Researcher: The target is zebrafish WD repeat domain-containing protein 83 (wdr83): MAFPQPRPQAPQLPQHLWRTVDCQQGAVRAVRFNADGNYLLTCGSDKSLKLWSVSRGTLLKTYSGHGYEVLDADGSYDNSQLCSCSSDKTVILWDVASGQVTRKLRGHAGKVNCVQFNEEATVMLSGSIDGTVRCWDTRSRRMEPIQILDESQDGISSLKVSEHELLTGSVDGRVRRYDLRMGQLQVDYIGSPITCVCFSRDGQCTLSSSLDSTVRLLDKSTGEMLGEYSGHVNKGYKLDCCLTDKDTHVLSCSEDGHVYYWDLVEGSLTLKLPVGKAVVQSLSFHPTEPRLLTSMEGRVQVWGAEPEDAAENES

The starting binder is a nanobody: QVQLVETGGGLVQPGGSLRLSCTASGFTFTIYWMSWVRQAPGKGLEWLSGISSGAYHTYYADSVKGRFTISRDNAKNTLYLQMNSLQPDDTAVYFCARLPSDWYLSYGSFDYWGQGTQVTVSS

Predicted structure:
Amino acid sequence: MAFPQPRPQAPQLPQHLWRTVDCQQGAVRAVRFNADGNYLLTCGSDKSLKLWSVSRGTLLKTYSGHGYEVLDADGSYDNSQLCSCSSDKTVILWDVASGQVTRKLRGHAGKVNCVQFNEEATVMLSGSIDGTVRCWDTRSRRMEPIQILDESQDGISSLKVSEHELLTGSVDGRVRRYDLRMGQLQVDYIGSPITCVCFSRDGQCTLSSSLDSTVRLLDKSTGEMLGEYSGHVNKGYKLDCCLTDKDTHVLSCSEDGHVYYWDLVEGSLTLKLPVGKAVVQSLSFHPTEPRLLTSMEGRVQVWGAEPEDAAENES
Amino acid sequence: QVQLVETGGGLVQPGGSLRLSCTASGFTFTIYWMSWVRQAPGKGLEWLSGISSGAYHTYYADSVKGRFTISRDNAKNTLYLQMNSLQPDDTAVYFCARLPSDWYLSYGSFDYWGQGTQVTVSS
């Protein structure tokens, strides 16, 4: 009787370049995995949104309809819809297959920095430099928001939705967490303009990046700071941060052309991944595997945890 | 159509104080970050201070920290700079500047400038 051999504990960090995509969209302001991680979205300063195959690096579709730069995008769980937001002050809902605009939603008084579906794709949430979060019904022909959240006293830079909760980051230096079912609000004061927020994969923590070049991990229920990660450069750009697929490490973009990795628990720098010689503005971590997207100027790169197997990739 | 108009400059003795104002029109003032910069005779531009759109965050160059205070009145579309303990090397033209809407915090990248107001510090 033989027990399965334990596999060596390979590095779980995406540090090996698998693919480079020249998007031809001007600067890529945001890069996002779709819900299953098989596709990626690129948000171009040329006003275009593009959908790509991650594995092949091939363009699948271009979505044209925004009047200025596309700043963020998201895909619905079932891959049937996309949403996007822009400096043109609008949010667009797209039909993926046809490429047609389903809705073009107006009302924000300034550029729209972030957009996301809720888990069921029944609502889109958008955050703007005008300091509001707006909630839009995806199934109704209604063109007005179903809710406006105006608690912030400065622009909204980032938002994320998890279950019944909405997490927002504001230039006012506060991270806000709304319980959308109960109407409750918790506020965590960071003290510097927030550039990105996200939940941990287990839902127990929140992560925020801010313009004091610091990423902070907080206990969601108490607001207690559990970790603080620095050494990167974040002084003038809306840079992304995230957690790895297993919540083992914290990542941040940096203005020095690297992605920084810190051990979540110890807070020590594990890896300083050289992406290039310009600002790394956006990143996205695969939902379930150690795979990373980065954008730097007009270039998107796909990173994996292992060197590509030459036999599998030479076909 | 974007206009920024600085006022409040003048002649002041060393150790004195001045308050500069910048009145904004032609754009939605309340959603833009604003800054003060100056240019001394024969010198390049020097960034002095910045303020977030809602006024929750202020930033200062080391050369003026503790002496200058930036503020804004969003109801009046006006930016202010309170300058205390002025010295002769503060002599310059002072400009109000708007950060581009597509750049949150680029301190060296401004899309619109005022005409400036002269501040002279001398005995």
């Amino acid at each position: 009787m033989a027990f399965p051999q334990p596999r060596p504990q390979a590095p779980q960090l995406p540090q090996h370049l698998w693919r480079t995509v020249d998007c031809q969209q001007g600067a890529v302001r945001a890069v996002r995995f779709n819900a299953d991680g098989n596709y990626l979205l690129t948000c171009g300063s040329d006003k275009s949104l593009k959908l790509w195959s991650v594995s092949r690096g091939t363009l699948l579709k271009t979505y044209s309809g925004h009047g200025y730069e596309v700043l963020d995008a998201d895909g619905s769980y079932d891959n049937s819809q996309l949403c996007s937001c822009s400096s043109d002050k609008t949010v667009i809902l797209w039909d993926v297959a046809s490429g047609q605009v389903t809705r073009k939603l107006r009302g924000h008084a300034g550029k729209v920095n972030c957009v996301q579906f809720n888990e069921e794709a029944t609502v889109m949430l958008s955050g703007s430099i005008d300091g509001t979060v707006r909630c839009w019904d995806t199934r109704s022909r209604r063109m007005e928001p179903i809710q406006i959240l105006d608690e912030s006293q400065d622009g909204i830079s980032s938002l994320k939705v998890s279950e019944h909760e909405l997490l927002t980051g504001s230039v006012d230096g506060r991270v806000r967490r709304y319980d959308l079912r109960m109407g409750q609000l918790q506020v965590d004061y960071i003290g510097s303009p927030i550039t990105c927020v996200c939940f941990s994969r287990d839902g127990q923590c929140t992560l925020s990046s801010s313009l004091d070049s610091t990423v902070r991990l907080l206990d969601k229920s108490t607001g207690e700071m559990l970790g603080e990660y620095s050494g990167h450069v974040n002084k003038g750009y809306k840079l992304d941060c995230c957690l790895t697929d297993k919540d083992t490490h914290v990542l941040s973009c940096s203005e020095d052309g690297h992605v920084y990795y810190w051990d979540l628990v110890e807070g020590s720098l594990t890896l300083k991944l050289p992406v290039g010689k310009a600002v790394v503005q956006s990143l996205s971590f695969h939902p379930t595997e150690p795979r990373l997207l980065t954008s730097m100027e007009g270039r998107v790169q796909v990173w994996g945890a292992e060197p590509e197997d030459a036999a599998e990739n030479e076909s | 159509q974007v206009q920024l108009v600085e006022t409040g400059g003048g002649l002041v003795q060393p150790g004195g104080s001045l308050r500069l104002s910048c009145t904004a029109s032609g754009f939605t003032f309340t959603i833009y970050w604003m800054s003060w910069v100056r240019q001394a005779p024969g010198k390049g531009l020097e960034w002095l201070s910045g303020i977030s759109s809602g006024a929750y965050h202020t930033y200062y160059a080391d050369s003026v920290k503790g002496r200058f205070t930036i503020s804004r009145d969003n109801a009046k579309n006006t930016l202010y700079l309170q300058m205390n303990s002025l010295q002769p090397d503060d002599t310059a033209v002072y400009f109000c500047a708007r950060l581009p809407s597509d750049w949150y915090l680029s301190y060296g990248s401004f899309d619109y400038w005022g005409q400036g107001t002269q501040v002279t510090v001398s005995s």

Where do they meet?

Modeller: The binder's CDR1 lies against target I129, D130, V171 and P193. CDR2 hydrogen-bonds to target D154, and CDR3 reaches target V171 and Y237. Numbering is sequential along each chain, not an antibody scheme. All structures and binding effects here are computed rather than measured.

Researcher: With the start as our reference, estimate whether the binder substitutions S53Y and H57F improve, impair or maintain binding.

Modeller: They likely impair it. In CDR2, S53 hydrogen-bonds to target D154, and H57 to the backbone of target V171. The variant cannot be placed reliably. Losing those bonds is a plausible cause, but neither substitution can be blamed separately.

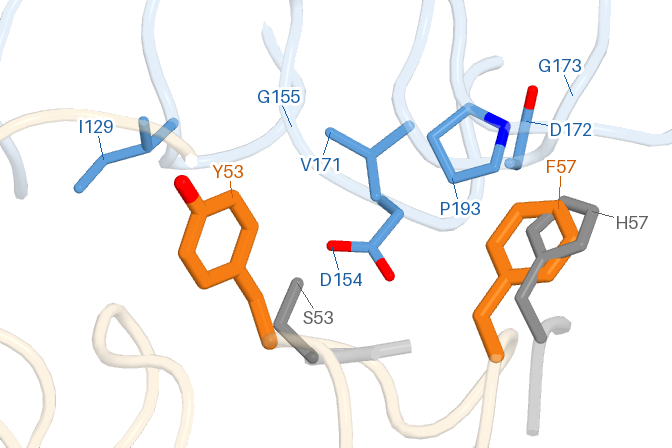
S53Y and H57F near target D154, V171 and P193, with old side chains gray, new ones orange and target residues blue. Each close-up shows one of several predicted models, with close polar atoms joined by dashes; some don't hold up in repeat predictions, and the text doesn't count them.

Researcher: Should S101L be considered a gain-of-binding variant?

Modeller: No, it is predicted to lose binding. S101, in CDR3, only grazes target K111 and I129, and the leucine variant's position is uncertain. A greasy side chain may be unwelcome beside that lysine.

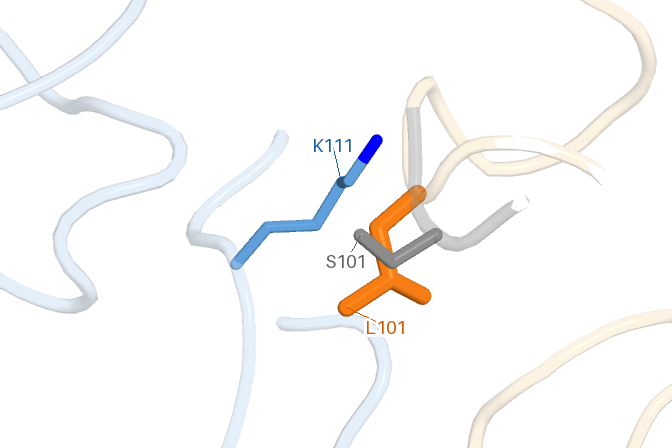
S101L beside target K111.

Researcher: Should Y59T with D102Q go into affinity maturation?

Modeller: Optional; predicted binding seems unaffected, so the reference stays. Y59, in CDR2, rests on target P193, while D102, in CDR3, sits near the like-charged target E69. Lost packing might offset relieved repulsion, but no dependable structure supports that.

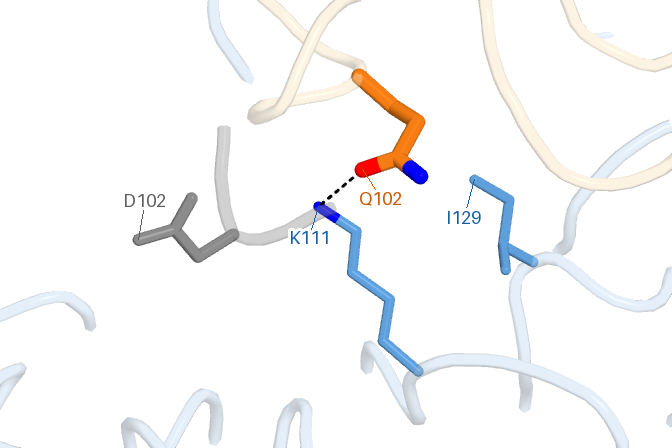
D102Q with target K111 and I129, the old binder overlaid on the new pose.

Researcher: Classify the effect of A55G with H57Y on binding.

Modeller: Greatly increased, by prediction, and this becomes the reference. In CDR2, A55 scarcely reaches target D154, whereas G55 hydrogen-bonds to it through the backbone, as binder Y56 now does too. Y57 gives up histidine's bond to target V171 and lies against target P193 and L211. The binder shifts, moving its D102 away from target E69 and onto I129. Glycine may let the loop wrap around the aspartate while tyrosine covers a hydrophobic patch, though their contributions cannot be separated.

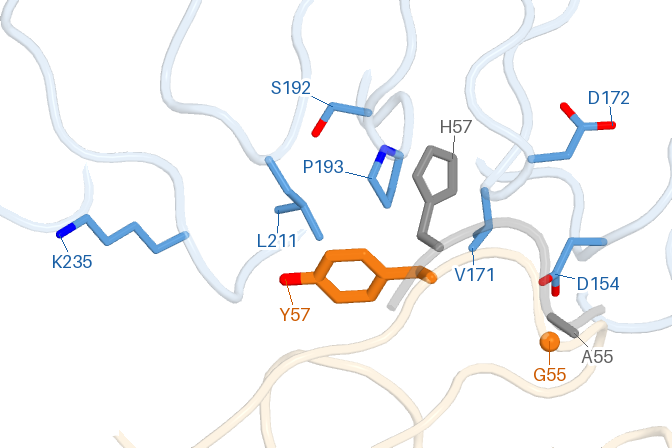
A55G and H57Y with target D154, V171, P193 and L211.

Researcher: Does I31T with S106P push affinity up or down?

Modeller: Up, in the model, and both are carried forward. In CDR1, T31 keeps isoleucine's contacts with target A109 and D130 and adds G110. In CDR3, P106 rests on target Y237, where serine had no lasting partner. Proline often sits well on aromatic rings, but either substitution could supply the gain, which comes despite binder S101 losing a hydrogen bond to target K111.

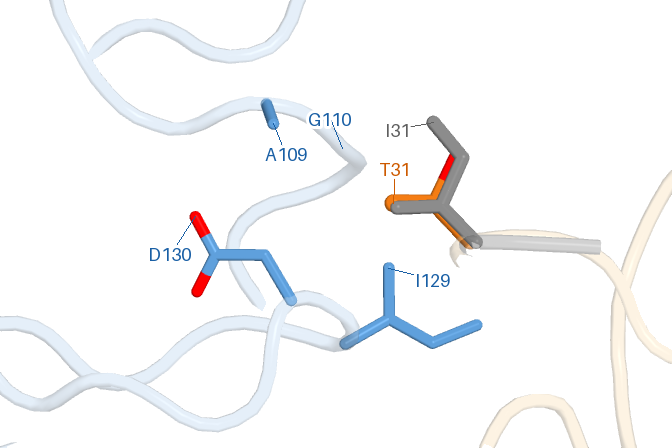
I31T with target A109, G110, I129 and D130.

Researcher: Can you tell me whether Y57V improves or worsens binding?

Modeller: It sharply worsens predicted binding. The binder sits differently, and valine merely brushes target I129, D130 and D154 instead of covering P193 and L211. It is probably too short to replace the ring.

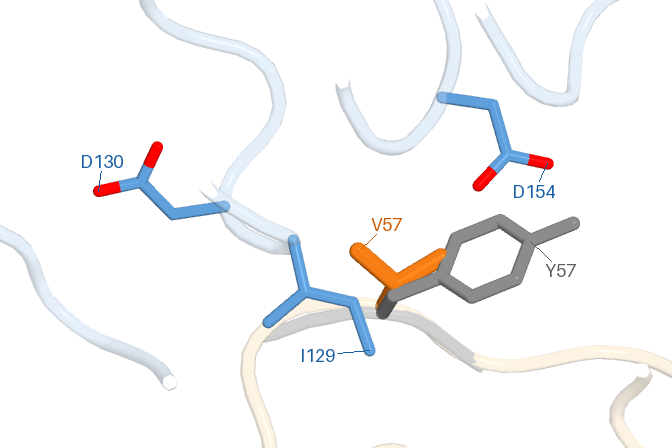
Y57V with target I129, D130 and D154, the old binder overlaid on the new pose.

Researcher: What is your estimate for W103H?

Modeller: It likely impairs binding severely. W103, in CDR3, nestles among target S157, V171, Y237 and K238, while histidine only skims K111. Some contacts form elsewhere, but binder W33 leaves target V171 and binder Y57 leaves target L211. A smaller, more polar ring seems a poor match for this surface.

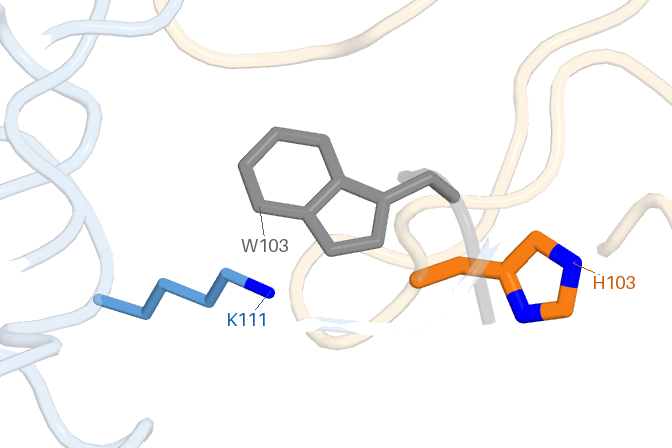
W103H with target K111, the old binder overlaid on the new pose.

Researcher: Is T31W with S101K a gain-of-binding variant?

Modeller: No, a large loss is predicted, with no trustworthy placement. Tryptophan may crowd the target loops at A109, G110 and D130, where threonine fits. Lysine may repel target K111, which serine only approaches. This step cannot distinguish those explanations.

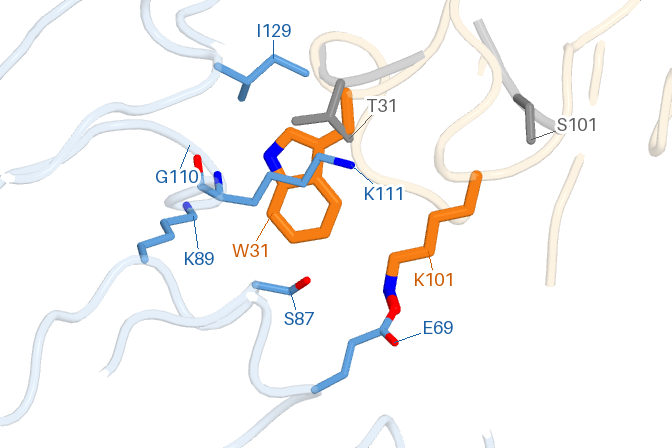
T31W and S101K with target E69, G110, K111 and I129, the old binder overlaid on the new pose.

Researcher: Should G55K with P106S go forward?

Modeller: No; the pair seems to undermine modelled binding badly, and the new contacts are unresolved. Lysine could disfavor the backbone shape that lets G55 bond to target D154, and serine removes the ring that rests on target Y237.

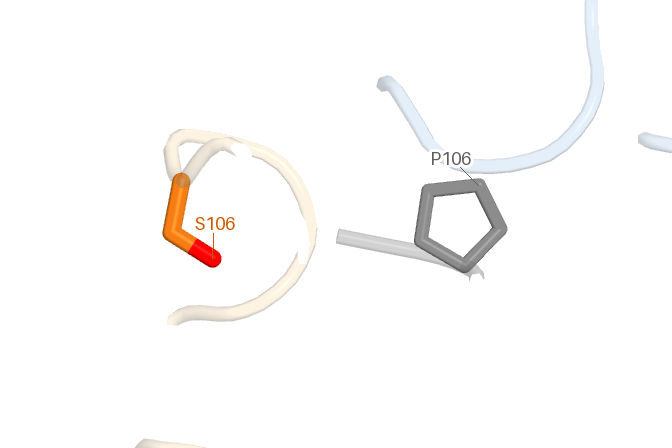
P106S, the old binder overlaid on the new pose, with no target residue near enough to draw.

Researcher: How would you classify S53L with P106S?

Modeller: Predicted binding is greatly decreased, again without a reliable arrangement. S53 touches target I129 and hydrogen-bonds to D154, and leucine's side chain cannot make that bond. However, this step shares P106S with the previous one, so losing proline could explain much of both results.

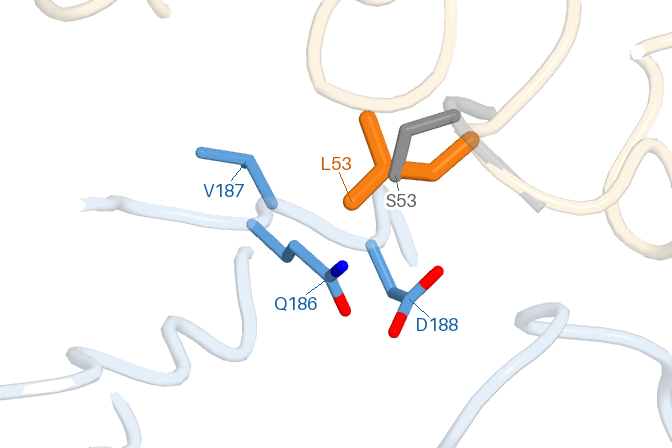
S53L with target Q186, V187 and D188, the old binder overlaid on the new pose.

Researcher: I'd welcome your opinion on which way T30R with S101D moves affinity.

Modeller: Up, as computed, making this the reference. In CDR1, T30 has no consistent contact, while R30 lightly touches target A109 and D130. D101 grazes target K111, as serine did, and also R29. Binder Y104 gains packing on target Y237. Each new charge lies near an opposite one, which may help, but such faint contacts explain the gain only loosely.

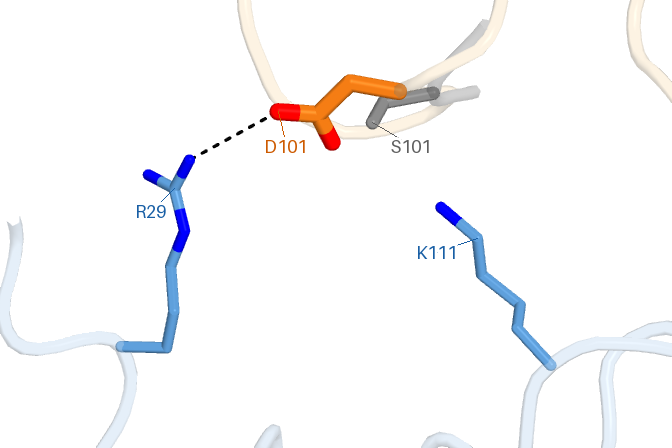
S101D with target R29 and K111.

Researcher: Does W103L improve or worsen binding?

Modeller: Neither; it looks neutral in the prediction, and W103 stays. Leucine retains target L211 and K238 and adds a backbone-to-backbone hydrogen bond with the latter, but loses S157, V171, T195 and Y237. Binder R30 and Y104 also gain hydrogen bonds. Considering histidine's result, hydrophobic character may matter more here than a ring.

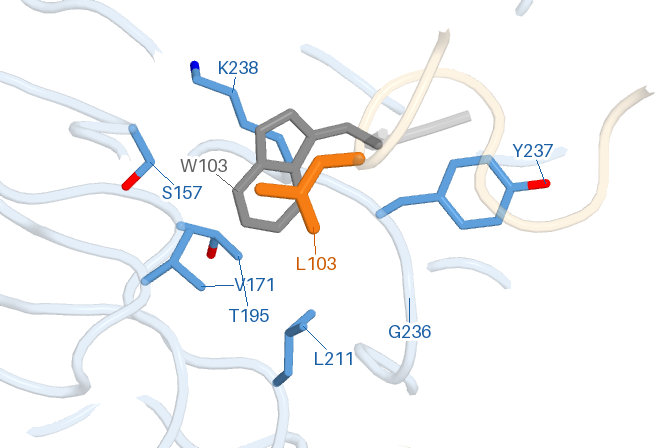
W103L with target V171, L211, Y237 and K238.

Researcher: Estimate what D102M does to binding.

Modeller: It likely impairs it. In this reference, D102 forms a salt bridge with target K111 and leans on I129. Methionine keeps only the packing, and gains elsewhere apparently fail to replace the charge pair. The earlier, tolerated D102Q came with another substitution, in a design lacking this bridge.

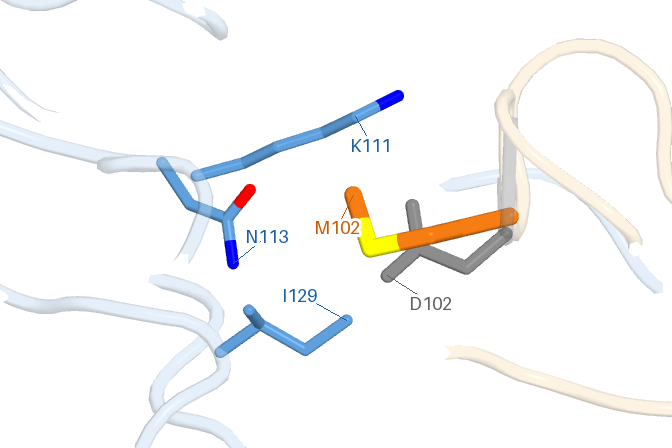
D102M with target K111, N113 and I129.

Researcher: Does D102E count as a gain-of-binding variant?

Modeller: Yes, it gains predicted binding and becomes the reference. Glutamate keeps the bridge to target K111, though not the packing on I129. Binder W103 adds a backbone bond with target K238, and binder Y104 trades target Y237 for L71 and Q281. The longer acid may give the loop room to settle.

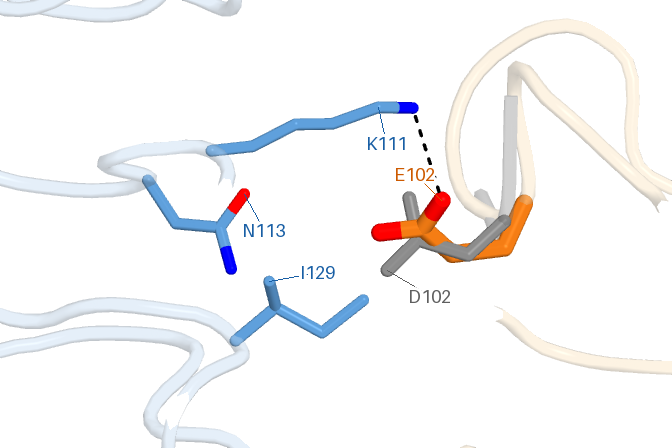
D102E with target K111, N113 and I129.

Researcher: Which design ranks best overall?

Modeller: The one carrying T30R, I31T, A55G, H57Y, S101D, D102E and S106P. It has a confidently modelled interface and is predicted to bind far better than the start.

Its sequence is: QVQLVETGGGLVQPGGSLRLSCTASGFTFRTYWMSWVRQAPGKGLEWLSGISSGGYYTYYADSVKGRFTISRDNAKNTLYLQMNSLQPDDTAVYFCARLPDEWYLPYGSFDYWGQGTQVTVSS

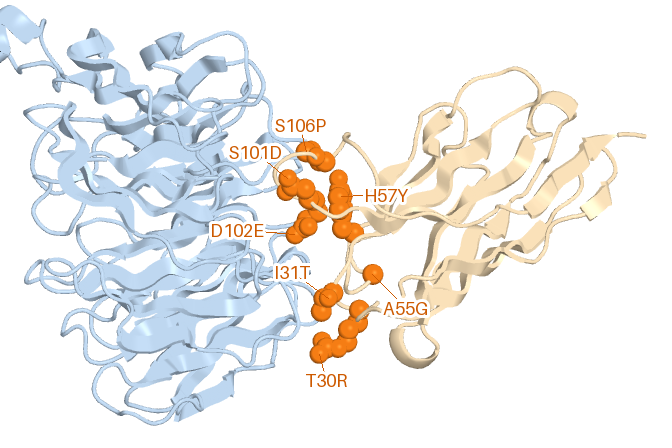
The final complex, target pale blue and binder pale orange, with side chains that differ from the start as orange spheres.

Researcher: What does this target want from a binder?

Modeller: The predictions favor small residues at binder positions 52 to 55, where serines and glycines surround target D154 with hydrogen bonds, joined by the backbone of binder Y56. They favor tyrosine at 57 over target P193 and L211, and tryptophan or leucine at 103 against target L211 and K238.

At binder 102, they prefer an acid, especially glutamate, for target K111. With support only from paired substitutions, they also favor threonine at 31, proline at 106 against target Y237, and aspartate at 101, which in the final design bridges to target R29 despite nearby E69.

They argue against valine at 57, histidine at 103, leucine at 101 and methionine at 102. Less certainly, they disfavor large side chains at 31, 53 and 55, lysine at 101 and serine at 106.